Scientist: The target is DNA-directed RNA polymerase subunit epsilon from Bacillaceae: MVFKVYYQEDPKNVPVREHTQVIYVEGESEREVRDKIKDFPYNIEYVEAVTGAYYEYEKKNKEDFNVLELG

The starting nanobody, numbered sequentially along its chain, is: QVQLVESGGGLVQAGGSLRLSCAASGITSRILNSGWYRQAPGKERELVAGIYRFIPSTYYADSVKGRFTISRDNAKNTVYLQMNSLKPEDTAVYYCAALTFGPDESDYWGQGTQVTVSS

Predicted complex (target, then binder):
């Protein structure tokens, strides 16, 4: 299952799309995904599951779509 | 869809205060973060203050730091900008903006509210 992780690298980032960054992480749950990235230097803003048509949309339309397999 | 409506603008003397409100409607559960921008005549729109929905973080431009405070009331789906110690240089149209998450994530903007600070 793929999770979309919204984050920023700097807690002073502005709340606009250009400063909110996204990665895609494989995991079986949100908790597992958060555990896999806990040592990344990220300030996690939000995590959501990406399935079905949403997954296909992201894969087709996101230039840097790349699912990270961690752990 | 998210719809944003600003209010609270007006004419105020230098040194005065105003409180802007940005009421959100529609699919407000998808708002990830919100911000206030301003645009003076002949200038580019600039970010003034920002607030995140799911983390306790705020942002202020250097020109307003210490004078402006952004806050949120989640029960009312409303973001506020408290503007104190206003200066003529703060004169601008103020816009609120929201970034959403999910498959239809987009940036949404209000129509703006005029703030005029007289000397």

Colleague: All the structures and outcomes we discuss are model predictions rather than measurements.

Scientist: What does L32E do in the binder's CDR1?

Colleague: It is predicted to be harmful. Leucine rests against target Y6 and E45, whereas the glutamate variant has no reliable pose. A negative charge beside E45 is probably unwelcome.

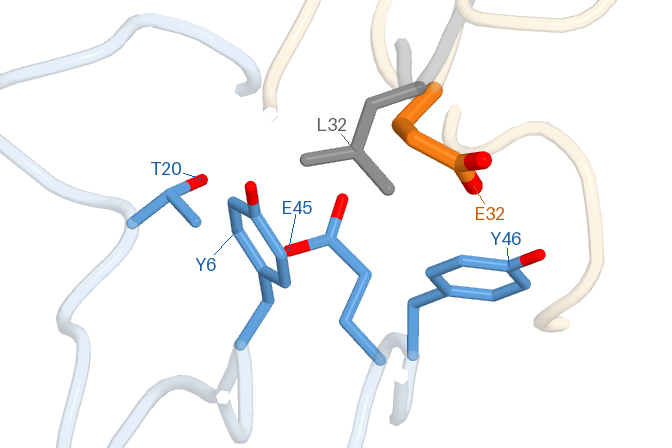
L32E overlaid on the earlier pose near target Y6 and E45, with the old side chain gray, the new one orange and target residues blue. Throughout, dashed lines are the polar contacts of just the one model drawn; the text follows the consensus of the predictions, so the two can differ.

Scientist: And I55F, in CDR2?

Colleague: That scores below the starting design. Isoleucine only grazes target N43 and I44, and with phenylalanine the placement becomes uncertain. The ring may be the wrong shape for this spot.

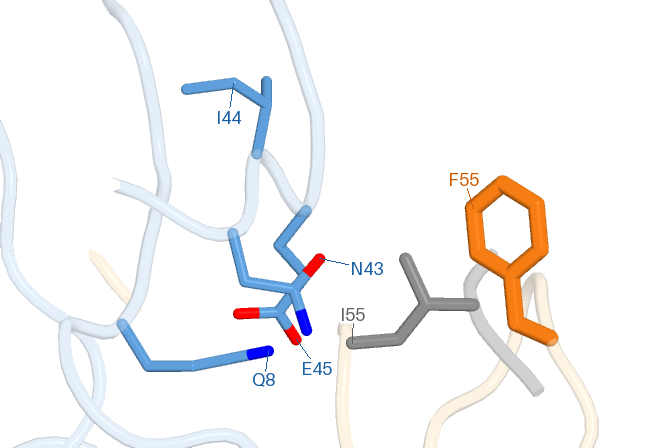
I55F overlaid on the earlier pose near target N43 and I44.

Scientist: What about Y52A, also in CDR2?

Colleague: It is predicted to strengthen binding, so we carry it forward. Tyrosine contacts target Q8, N13, P15 and E45 and hydrogen-bonds to the backbone of N13 and V14. Alanine keeps only P15. Elsewhere, binder N33 gains target V16, binder Y37 trades V16 for a hydrogen bond with target E18, and binder E105 loses hydrogen bonds to target Y6 and R17. Removing the ring may let the surfaces settle together differently.

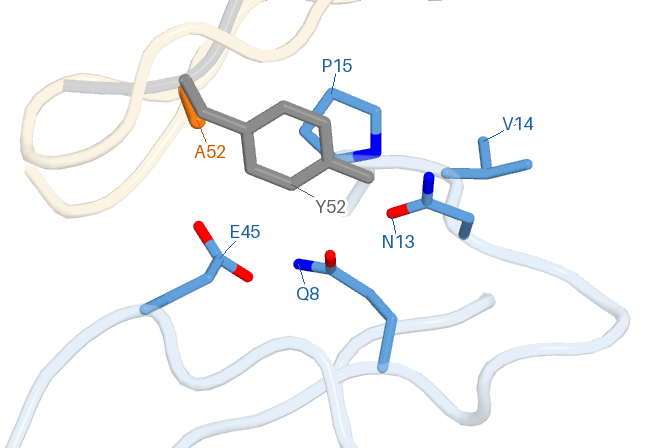
Y52A with target Q8, N13, V14, P15 and E45.

Scientist: How does N33Q fare in CDR1?

Colleague: It is predicted to be harmless but no better, so asparagine stays. Both amides touch target P15 and V16 and hydrogen-bond to T20 and E45. The longer glutamine also reaches the target's R17 backbone, but binder W109 loses contact with R17, perhaps offsetting that.

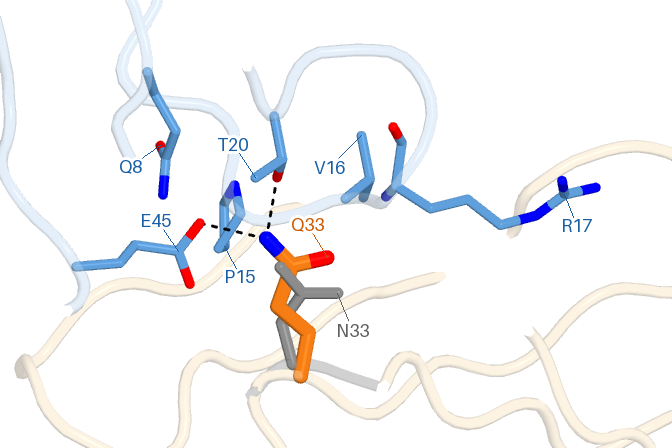
N33Q with target P15, V16, R17, T20 and E45.

Scientist: What happens with Y59M in CDR2?

Colleague: It scores far below the best design so far. Tyrosine lies against target V14, and the methionine variant cannot be placed reliably. Methionine is hydrophobic too, so that contact alone doesn't explain the drop.

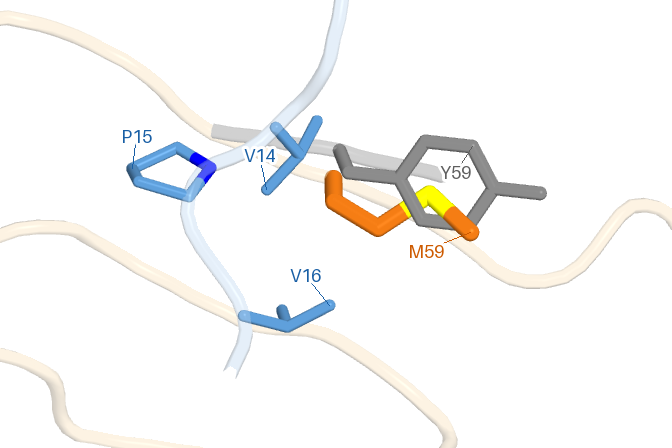
Y59M with target V14, P15 and V16.

Scientist: And I55N?

Colleague: This is predicted to weaken binding sharply. Binder I55 now sits against target I44 and E45, while asparagine leaves the pose uncertain. A polar amide probably substitutes poorly for a branched hydrocarbon there.

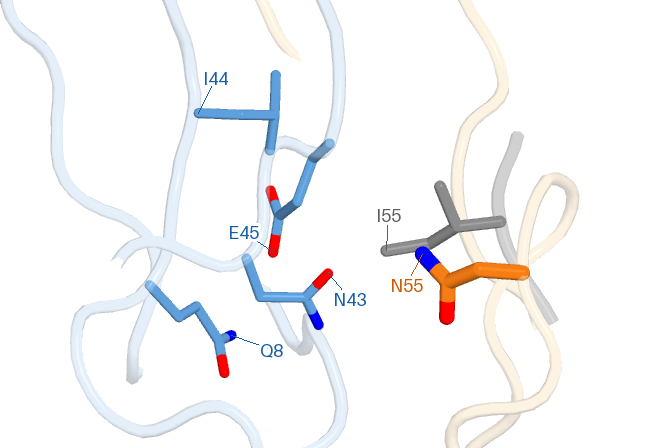
I55N with target N43, I44 and E45.

Scientist: What does L32V do?

Colleague: It is predicted to be very harmful. Leucine spans target Y6, E45 and Y46, and valine yields no dependable arrangement. Since valine is also hydrophobic, leucine's reach and shape seem to matter.

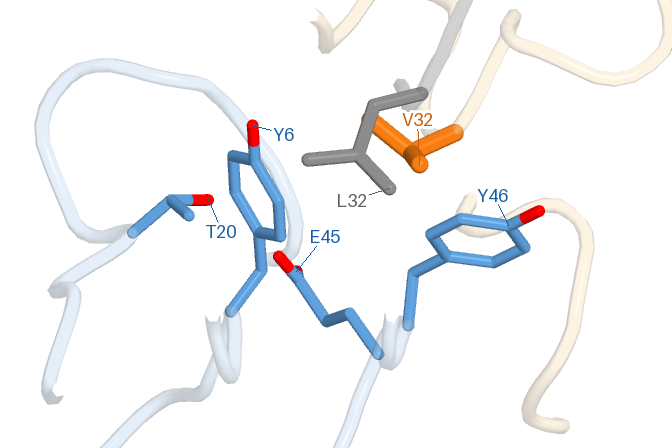
L32V with target Y6, E45 and Y46.

Scientist: How about F101E together with D107P, in CDR3?

Colleague: The pair scores far below the best design so far. Binder F101 lies against target Y6 and Y46, and binder D107 forms a salt bridge with target R17. The variant removes both ring and bridging carboxylate and has no trustworthy pose. Either mutation could be responsible.

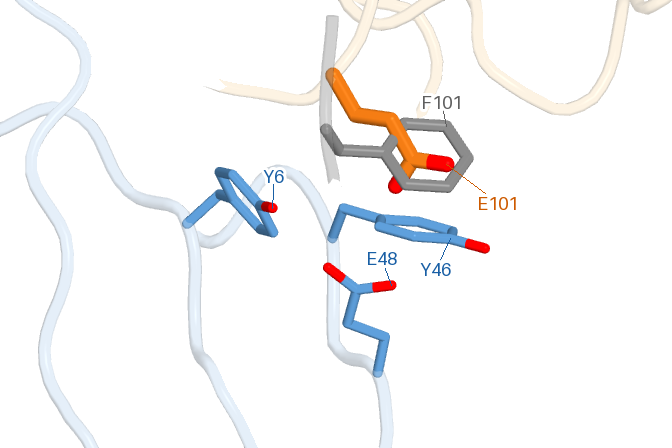
F101E with target Y6, Y46 and E48.

Scientist: And G50V, in CDR2?

Colleague: Binding is predicted to weaken greatly. Glycine just brushes target P15 and V16, and with valine the complex is poorly defined. There may be no room for a branched side chain beneath that loop.

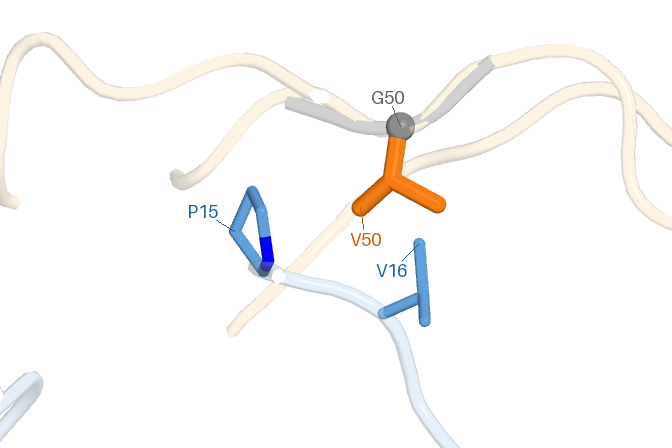
G50V overlaid on the earlier pose near target P15 and V16.

Scientist: What if I55F comes with P103S in CDR3?

Colleague: Together they are predicted to be harmful. Phenylalanine keeps target E45 but loses I44, serine touches target Y54 as proline does, and binder S57 loses target P15. I55F also scores lower on the starting design, but the serine's own effect is unknown.

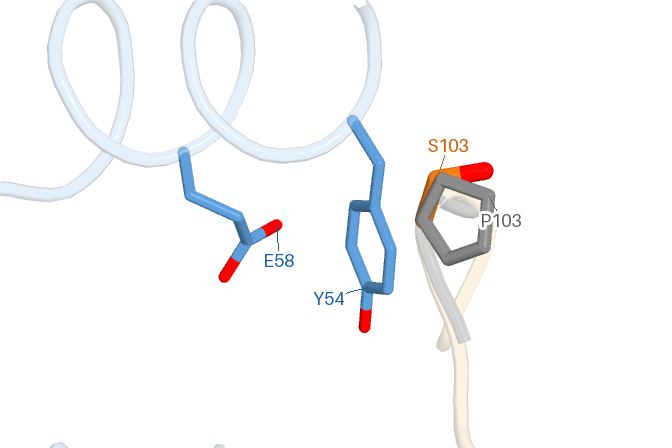
P103S with target Y54 and E58.

Scientist: What comes of S106T in CDR3?

Colleague: It scores above the best design so far and is kept. Neither serine nor threonine has a consistent target contact here, and binder S57 loses target P15, so the contacts don't explain the gain.

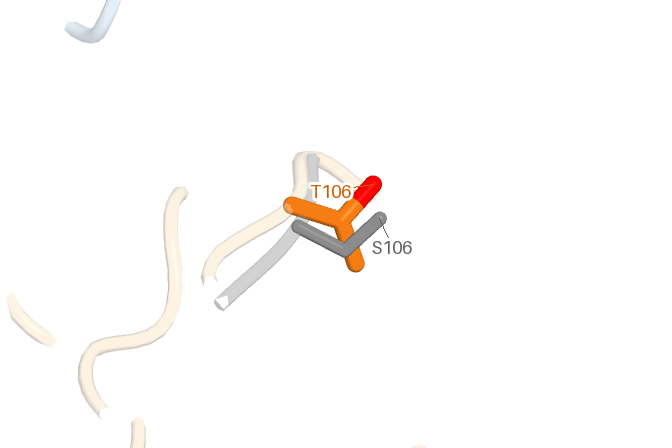
S106T, with no target residue close enough to be drawn.

Scientist: And I55P?

Colleague: That mutation is predicted to be strongly harmful. Isoleucine leans on target E45, and the proline variant has no settled placement. Proline may distort the loop while also giving up isoleucine's fit.

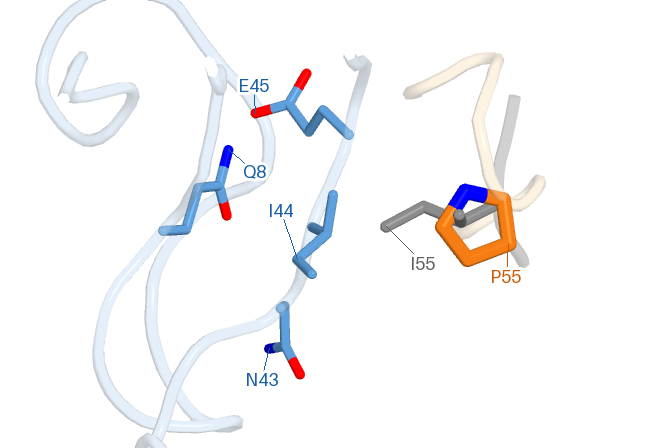
I55P with target N43, I44 and E45.

Scientist: What about F54R, next door?

Colleague: It scores level with the best design so far, so phenylalanine stays. Both side chains rest on target Y46, though binder L32 loses target E45 in the variant. Arginine's long chain and flat tip can plausibly stand in for a ring.

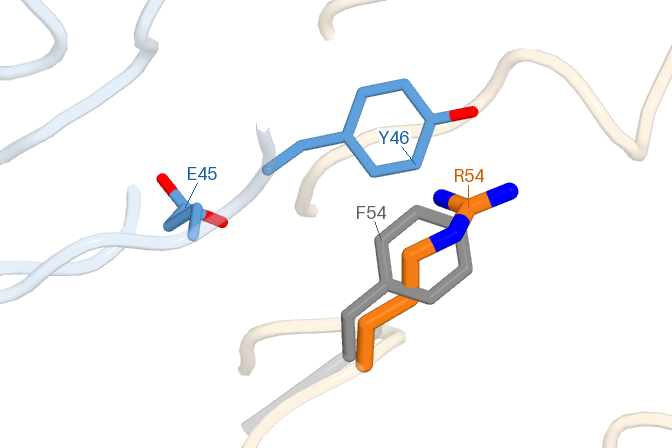
F54R with target E45 and Y46.

Scientist: How do L32Y in CDR1 and G102I in CDR3 fare together?

Colleague: They are predicted to weaken binding severely. Binder L32 contacts target Y6, E45 and Y46, and the G102 backbone hydrogen-bonds to target K4, Y6 and Y54. The variant cannot be positioned with confidence. Added bulk at either site might crowd the interface, but we can't separate them.

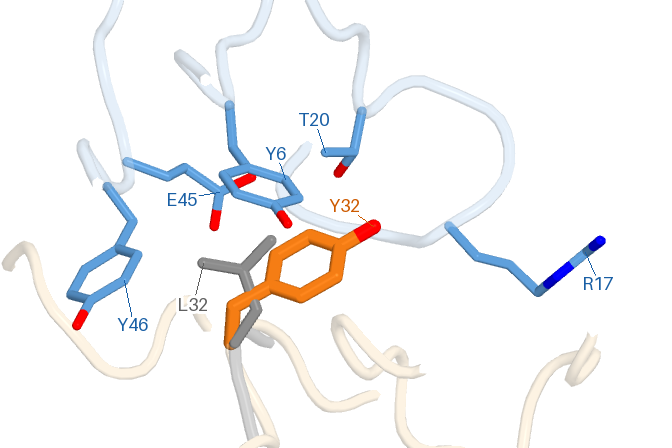
L32Y overlaid on the earlier pose near target Y6, E45 and Y46.

Scientist: And P56D with Y59G, both in CDR2?

Colleague: The combination is predicted to be helpful, and both are carried forward. Position 56 has no lasting target contact before or after. Glycine only skims target V14 and P15, where tyrosine rests on V14, and binder framework residue L47 gains contact with V14. The loop may settle differently, but neither mutation can take the credit alone. Given Y59M, simply losing the ring isn't enough.

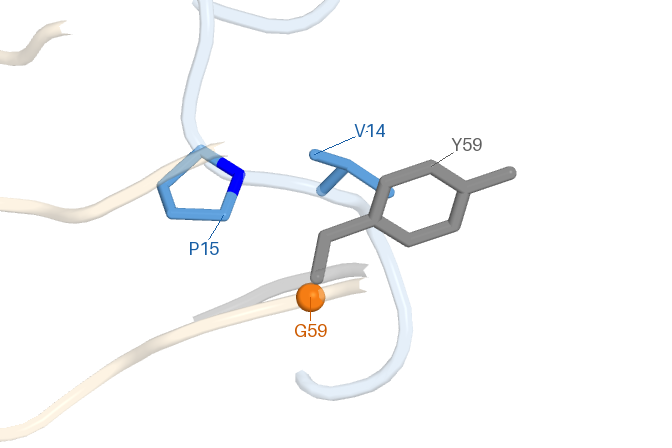
Y59G with target V14 and P15.

Scientist: What does F101Y do?

Colleague: It is predicted to be neutral, so it isn't kept. Tyrosine preserves the contacts with target Y6 and Y46, reaches E48 and adds a hydrogen bond to Y46. The shared ring probably does the useful work.

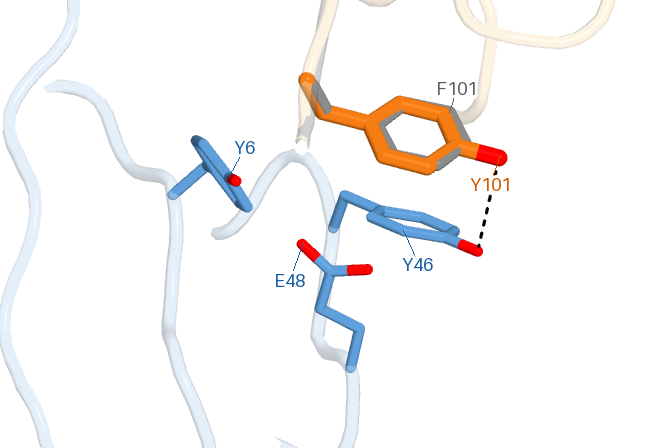
F101Y with target Y6, Y46 and E48.

Scientist: And L99G, in CDR3?

Colleague: It is predicted to strengthen binding and is kept. Leucine presses against target R17 and T20, while glycine scarcely meets R17. Binder N33 gains a hydrogen bond to the R17 backbone, and binder E105 bonds to R17 through its own backbone, though it loses contact with target Y6. Clearing out the leucine may let these polar partners approach.

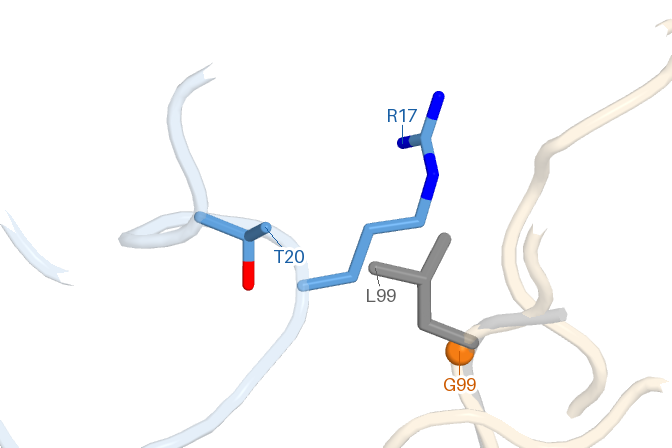
L99G with target R17 and T20.

Scientist: Which design is best overall?

Colleague: The one carrying Y52A, P56D, Y59G, L99G and S106T, which scores far above the start and has a confidently predicted interface: QVQLVESGGGLVQAGGSLRLSCAASGITSRILNSGWYRQAPGKERELVAGIARFIDSTGYADSVKGRFTISRDNAKNTVYLQMNSLKPEDTAVYYCAAGTFGPDETDYWGQGTQVTVSS

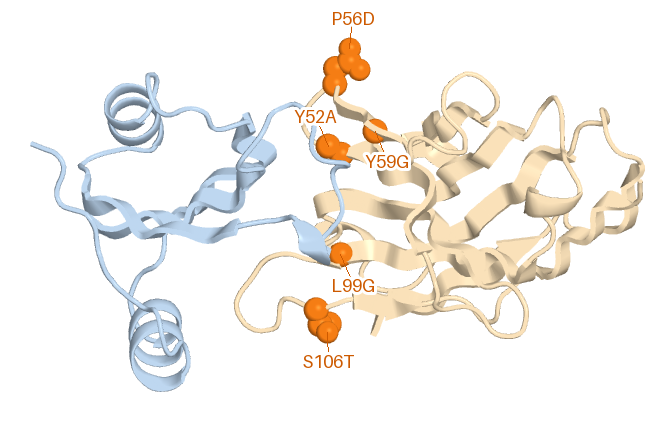
The whole final complex, with the target pale blue, the binder pale orange and side chains that differ from the start as orange spheres.

Scientist: So what does this target want from a binder?

Colleague: The predictions favor hydrophobic cover over the target's strands around Y6, E45 and Y46. That means leucine at binder position 32, isoleucine at 55 and an aromatic ring at 101, while 54 accepts phenylalanine or arginine.

Around target V14 to T20, they favor small residues: binder G50, A52 and G99, plus G59 when paired with D56. These appear to leave room for an amide at binder 33 to bond with target R17, T20 and E45, for binder Y37 to bond with E18, and for L47 to cover V14 and V16. Binder T106 is also favored, for unclear reasons.

In the modelled CDR3, the G102 backbone bonds to target K4 and Y6, and P103 and D104 meet the helix bearing target Y57. Binder E105 pairs with target K4 and K62, despite the nearby like charge of E58, and binder D107 pairs with R17. None of these binder positions is varied alone, so their individual worth is uncertain.

The predictions argue against glutamate or valine at binder 32, phenylalanine, asparagine or proline at 55, valine at 50 and methionine at 59. They also disfavor F101E with D107P, and L32Y with G102I.